How can a binder cover a patch of oily side chains while also satisfying the charged and polar groups around it? That is the problem posed by this target, a Burkholderiales protein of the glyoxalase/bleomycin resistance protein/dioxygenase superfamily. Its site spans strands and loops, mixing methionines and a tryptophan with acidic side chains and exposed backbone.

The target sequence is: MQTKINWFEIPSNDFARATRFYETLFDTTLRIEGATADLMQMAIFTSPDGDTCGCITHSEHQKPSSNGTMVYLDAGASIDTVIQRITPAGGKVYVPKTQLPDDIGYMAHFVDTEGNLIGLHAMH

The binder is a nanobody, which starts as: EVQLVESGGGLVQAGGSLRLSCAASGFDFMILMATWYRQAPGKEREWVAAIKHHGATAYADSVKGRFTISRDNSKNTVYLQMNSLKPEDTAVYYCNVLALLRSKKVERYWGQGTQVTVSS

All structures here are computer models, and every effect on binding is predicted from them rather than measured. Residues are numbered sequentially along each chain, not by an antibody scheme.

At the outset, the binder's CDR1 and CDR2 loops lie against target M40 and M42, while CDR3 meets target W7, E33 and D51. Each mutant is made from the working design, the best so far, and compared with it.

Problem: Would the mutant carrying L32F and S103I bind the target more weakly than the working design, or more strongly?

Solution: More weakly, the models predict, so neither change is kept. In CDR1, F32 rests against target W7 and M42 just as leucine does, but neighbouring binder M33 loses touch with target M42. In CDR3, residue 103 only grazes target D51, whether serine or isoleucine. The added hydrophobic bulk finds no new partner, though either change could be behind the decline.

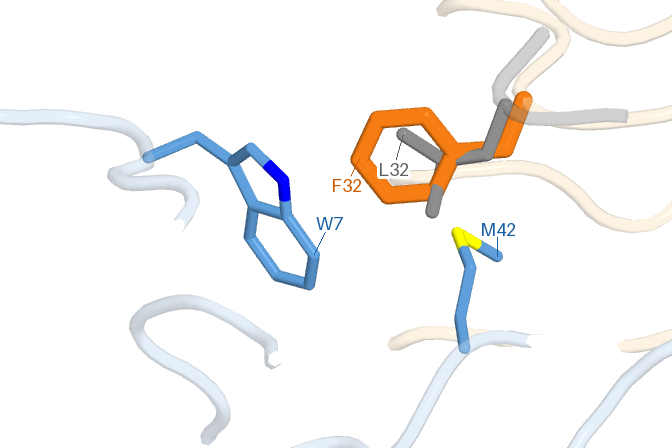
L32F is shown beside target W7 and M42, with the old side chain gray, the new one orange and the target's residues blue. Here and below, any dashes link polar atoms that lie close in one sampled model; only those that persist from model to model count as bonds in the text.

Problem: Should the mutant with K104Y and R108Y be considered a gain in binding?

Solution: No, it is predicted to lose binding and is set aside. Both changes lie in CDR3. Y104 keeps the backbone hydrogen bonding to target T52 and the contact with D51, but trades lysine's hydrogen bond to the target I5 backbone for packing against K4. Y108 touches and hydrogen bonds to target E33, where arginine makes a salt bridge. Removing positive charge beside these acids is a plausible cost.

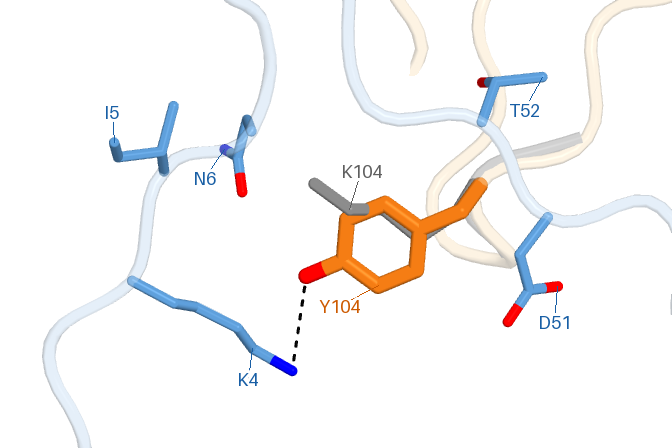
K104Y is shown with target K4, I5, N6, D51 and T52.

Problem: Would dropping K52Q from the panel mean missing a better binder?

Solution: Yes, it is predicted to bind better, and it becomes the working design. In CDR2, K52 lies against target M40 and M42 and hydrogen bonds to T57 and the backbone of Q41 and H58. Glutamine keeps only the methionine contacts. Elsewhere, binder M30 reaches target W7, binder M33 exchanges target M40 for A35, and binder Y37 hydrogen bonds to the A35 backbone. These adjustments may outweigh the lost bonds, and a neutral amide may be easier to bury beside methionines than a charge.

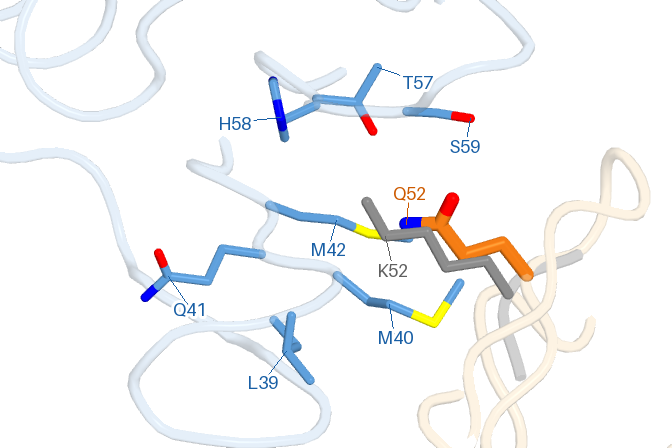
K52Q is shown with target M40, Q41, M42, T57 and H58.

Problem: Would you expect M33L to loosen the binder's hold on the target?

Solution: No, the computed hold is about the same, and the working design keeps methionine. Leucine at this CDR1 position preserves the contacts with target G34 and A35 and adds M40. Hydrogen bonds also appear from binder Q52 to target S59 and from binder K105 to the target D49 backbone. The contacts do not explain why these additions bring no benefit.

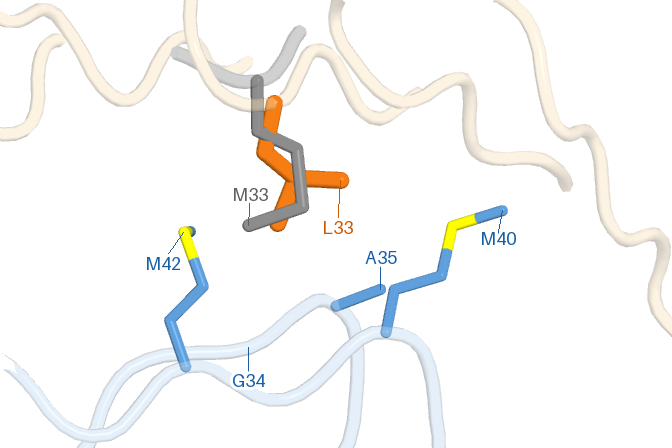
M33L is shown with target G34, A35, M40 and M42.

Problem: Do M33F and A58L together cost anything in binding?

Solution: No, they bring a predicted gain, and both are carried forward. Where binder M33 touches target G34 and A35, phenylalanine also spreads across M40, Q41 and M42. At the end of CDR2, L58 adds target L39 to alanine's contact with M40. Binder T35 now nestles against target A35 and hydrogen bonds to its backbone, and binder H54 bonds to target E9. Fuller coverage of the hydrophobic patch probably helps, although neither change can be credited alone.

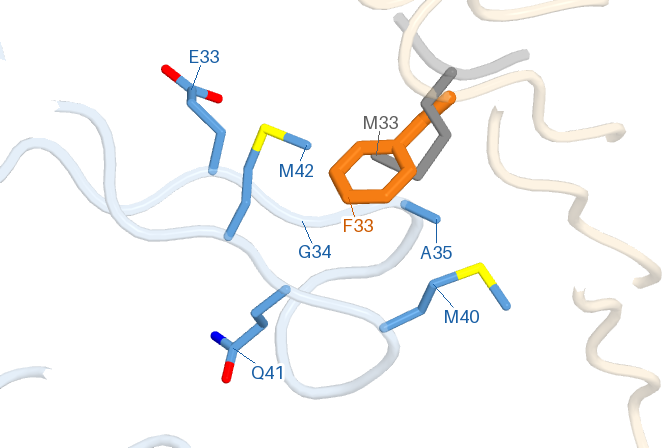
M33F is shown with target E33, G34, A35, M40, Q41 and M42.

Problem: Would the I51P mutant bind more weakly than the working design, or more strongly?

Solution: Far more weakly, by prediction, so isoleucine stays. I51 in CDR2 only brushes target M40, and proline hardly reaches target A35 and Q41. The losses appear nearby: binder F33 and Q52 both come away from target M40, and binder T35 stops packing against target A35. Proline restricts the backbone and lacks an amide hydrogen, so it may distort the structure that positions these residues.

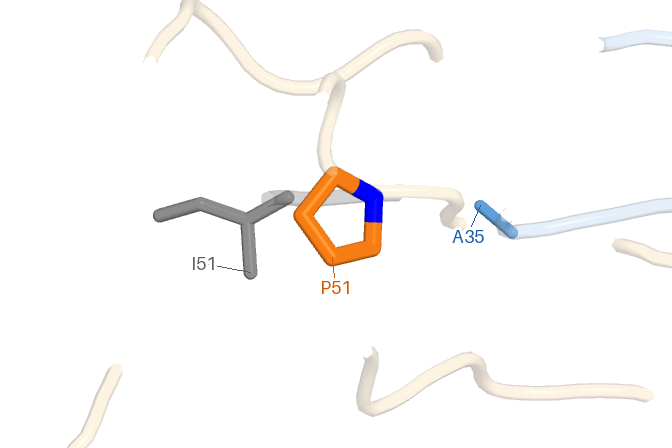
I51P is shown with target A35.

Problem: Does T35V count as a gain-of-binding change?

Solution: No, modelled binding falls, and threonine is retained. Valine has nearly the same shape and still sits against target A35, but it lacks the hydroxyl with which this CDR1 residue hydrogen bonds to the A35 backbone. Binder F33 also trades target M40 and Q41 for E33, and framework W47 loses target L39. The hydroxyl appears to help align the surrounding packing.

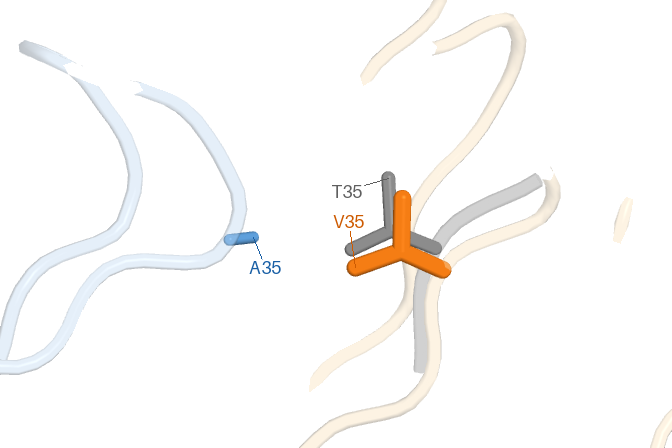
T35V is shown with target A35.

Problem: If L98S were left out of the panel, would a better binder be missed?

Solution: No, binding is expected to decline, so it can go. L98 in CDR3 rests against target E33, and serine replaces that packing with a hydrogen bond. Binder F33 and V106 both pick up contact with E33, but V106 loses target W7. The new bond, which must compete with water, apparently does not repay the loss of leucine's bulk.

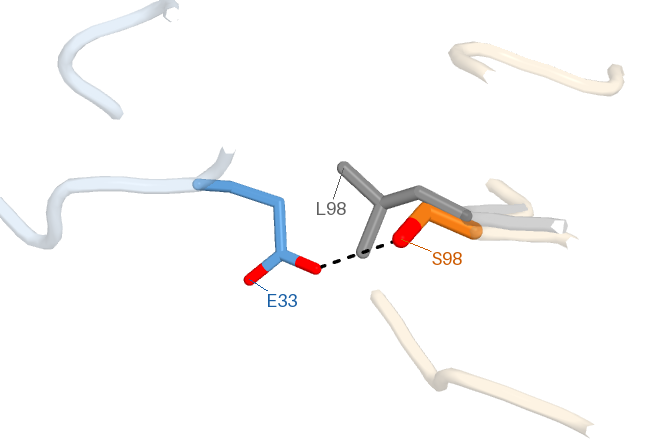
L98S is shown with target E33.

Problem: Is A56D likely to loosen the binder's grip?

Solution: No, it tightens the predicted grip and joins the working design. A56 in CDR2 merely skims target M40 and the loop from S59 to H61. Aspartate settles against target S59 and hydrogen bonds to it and to the E60 backbone. Binder Q52 gains a bond to the target H58 backbone, while binder H54 swaps a hydrogen bond to target H61 for packing. A carboxylate suits a loop offering hydroxyl and backbone donors, which seems to outweigh binder M30 and L32 losing target W7.

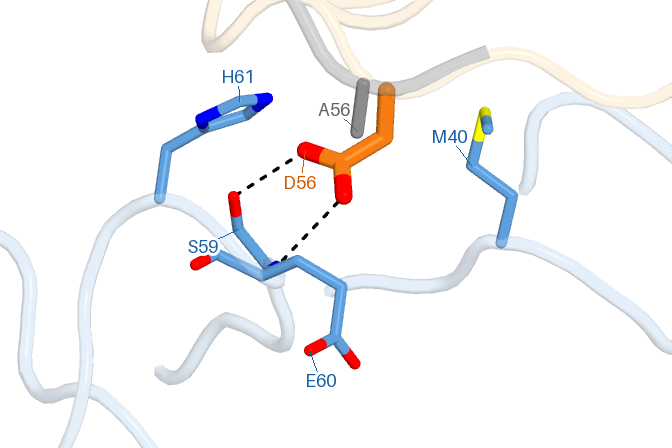
A56D is shown with target M40, S59, E60 and H61.

Problem: Does L58F carry any cost in binding?

Solution: Yes, some computed binding is lost, so leucine remains. L58 contacts target L39 and M40, whereas phenylalanine contacts L39 and Q41. Binder F33 and Q52 lose target M40 as well. The rigid ring may be too bulky to let these side chains gather around that methionine.

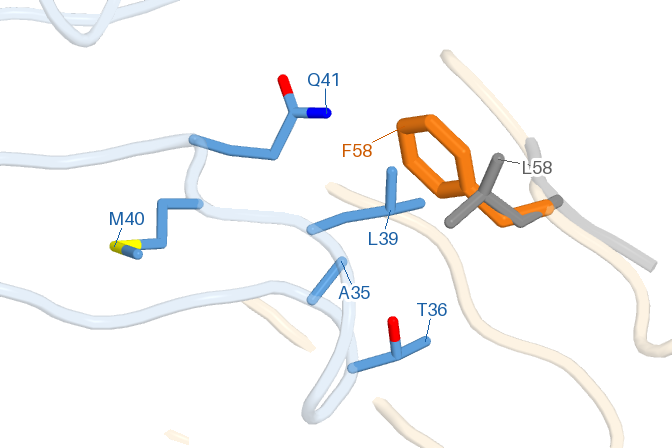
L58F is shown with target A35, T36, L39, M40 and Q41.

Problem: Would I51L make binding weaker than in the working design, or stronger?

Solution: Probably neither, as the predictions are roughly equal, and the change is not adopted. Leucine, like isoleucine, makes only glancing contact with target M40, and the other contacts persist. Set beside the proline result, this suggests that binder position 51 has a supporting role that a similar aliphatic residue can fill.

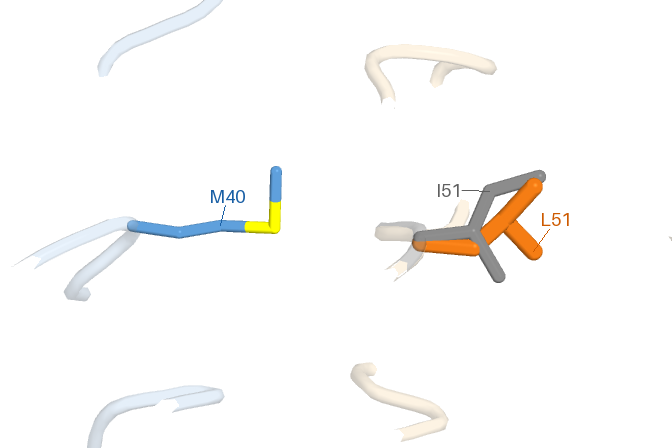
I51L is shown with target M40.

Problem: Should L58P be considered a gain-of-binding mutant?

Solution: No, the predicted loss is large, and it is discarded. Proline keeps leucine's contact with target M40 but does not reach L39. Binder F33 loses target A35, Q41 and M42 while gaining E33, and binder Q52 gains a hydrogen bond to target T57. Besides offering less reach, proline probably strains the backbone and unsettles the neighbouring hydrophobic contacts.

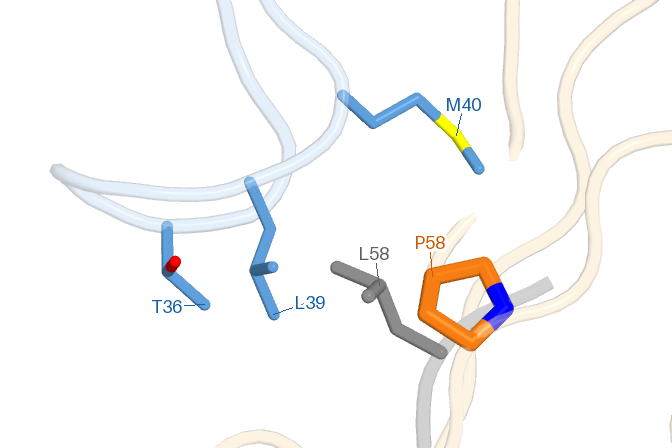
L58P is shown with target T36, L39 and M40.

Problem: Would passing over the mutant with F33M and D56S mean missing a better binder?

Solution: No, its modelled binding declines, and neither change is kept. Methionine covers target G34, A35 and M40 but gives up the ring's contacts with Q41 and M42. Serine loses aspartate's hydrogen bonds to target S59 and E60 and scarcely meets that loop. Binder Q52 loses its bond to target H58 and binder H54 its packing against S59, although binder L32 regains target W7. Both changes thin the interface, so either may contribute.

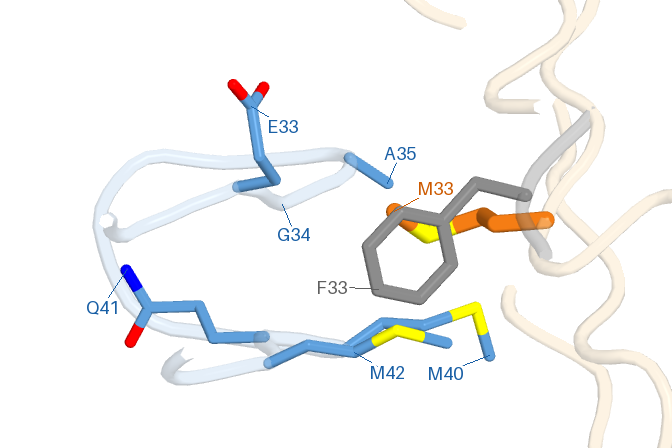
F33M is shown with target E33, G34, A35, M40, Q41 and M42.

Problem: Would you expect I51G with D56N to loosen the hold on the target?

Solution: Yes, the predicted hold loosens, and the working design stands. Asparagine is about the size of aspartate, yet it fails to keep the hydrogen bonds to target S59 and E60, hinting that the carboxylate matters. Glycine, like isoleucine, hardly meets target M40, but it may leave CDR2 less well supported. Binder L58 loses target M40, while binder Q52 and H54 gain bonds to target T57 and S59, respectively. The effects of the two changes cannot be separated.

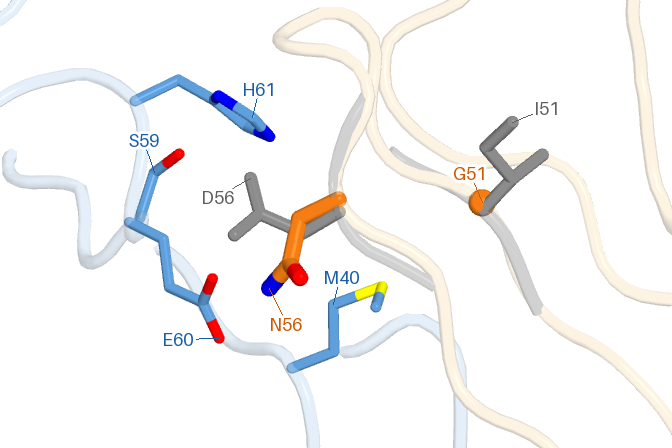
D56N and I51G are shown with target M40, S59, E60 and H61.

Problem: Does F33W cost anything in binding to the target?

Solution: Yes, the computed loss is large, so phenylalanine stays. Tryptophan keeps target G34, A35 and M42 and adds E33, but loses M40 and Q41. Binder L58 also parts from target M40. The larger ring seems unable to sit as phenylalanine does, leaving that methionine less well covered.

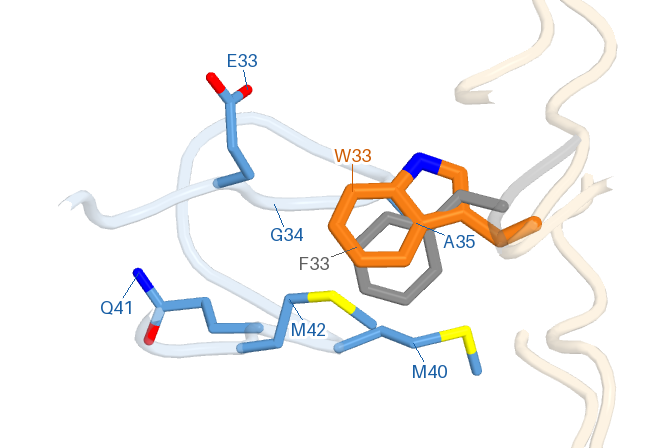
F33W is shown with target E33, G34, A35, M40, Q41 and M42.

The best design overall carries M33F, K52Q, A56D and A58L. It is predicted to bind far better than the starting nanobody, and its interface is modelled with confidence.

Its sequence is: EVQLVESGGGLVQAGGSLRLSCAASGFDFMILFATWYRQAPGKEREWVAAIQHHGDTLYADSVKGRFTISRDNSKNTVYLQMNSLKPEDTAVYYCNVLALLRSKKVERYWGQGTQVTVSS

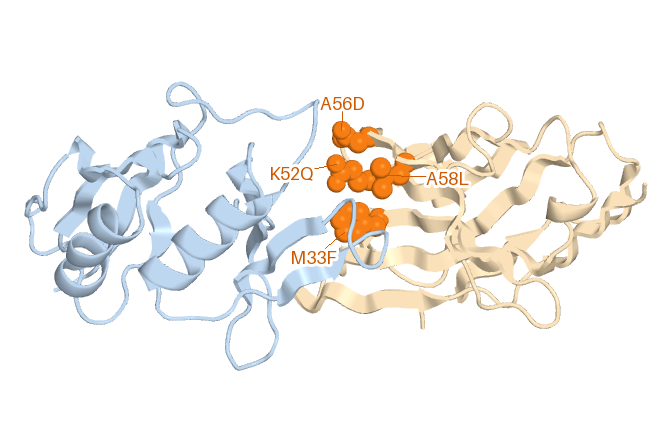
The whole final complex is shown with the target pale blue, the binder pale orange and the side chains that differ from the start as orange spheres.

What, then, does this target want from a binder? The predictions favor closely fitted hydrophobic cover around target M40, with phenylalanine at binder position 33 and leucine at 58, which enter as a pair, and neutral glutamine rather than lysine at 52. Around that centre they favor well-placed polar groups: threonine at binder 35 for the target A35 backbone, and aspartate at binder 56 for target S59 and E60. Binder H53 and H54 hydrogen bond to target E9, though neither is varied.

In CDR3, the favored design keeps leucine at 98 against target E33 and positive side chains at 104, 105 and 108 near target D51 and E33. Binder L100 and V106, also unvaried, cover target W7. Just behind the interface, binder position 51 accepts isoleucine or leucine.

The predictions weigh most heavily against proline at binder 51 or 58 and tryptophan at 33, and also disfavor phenylalanine at 58, valine at 35 and serine at 98. Overall, they favor side chains that fit their own spot while letting their neighbours stay packed around the target's methionines.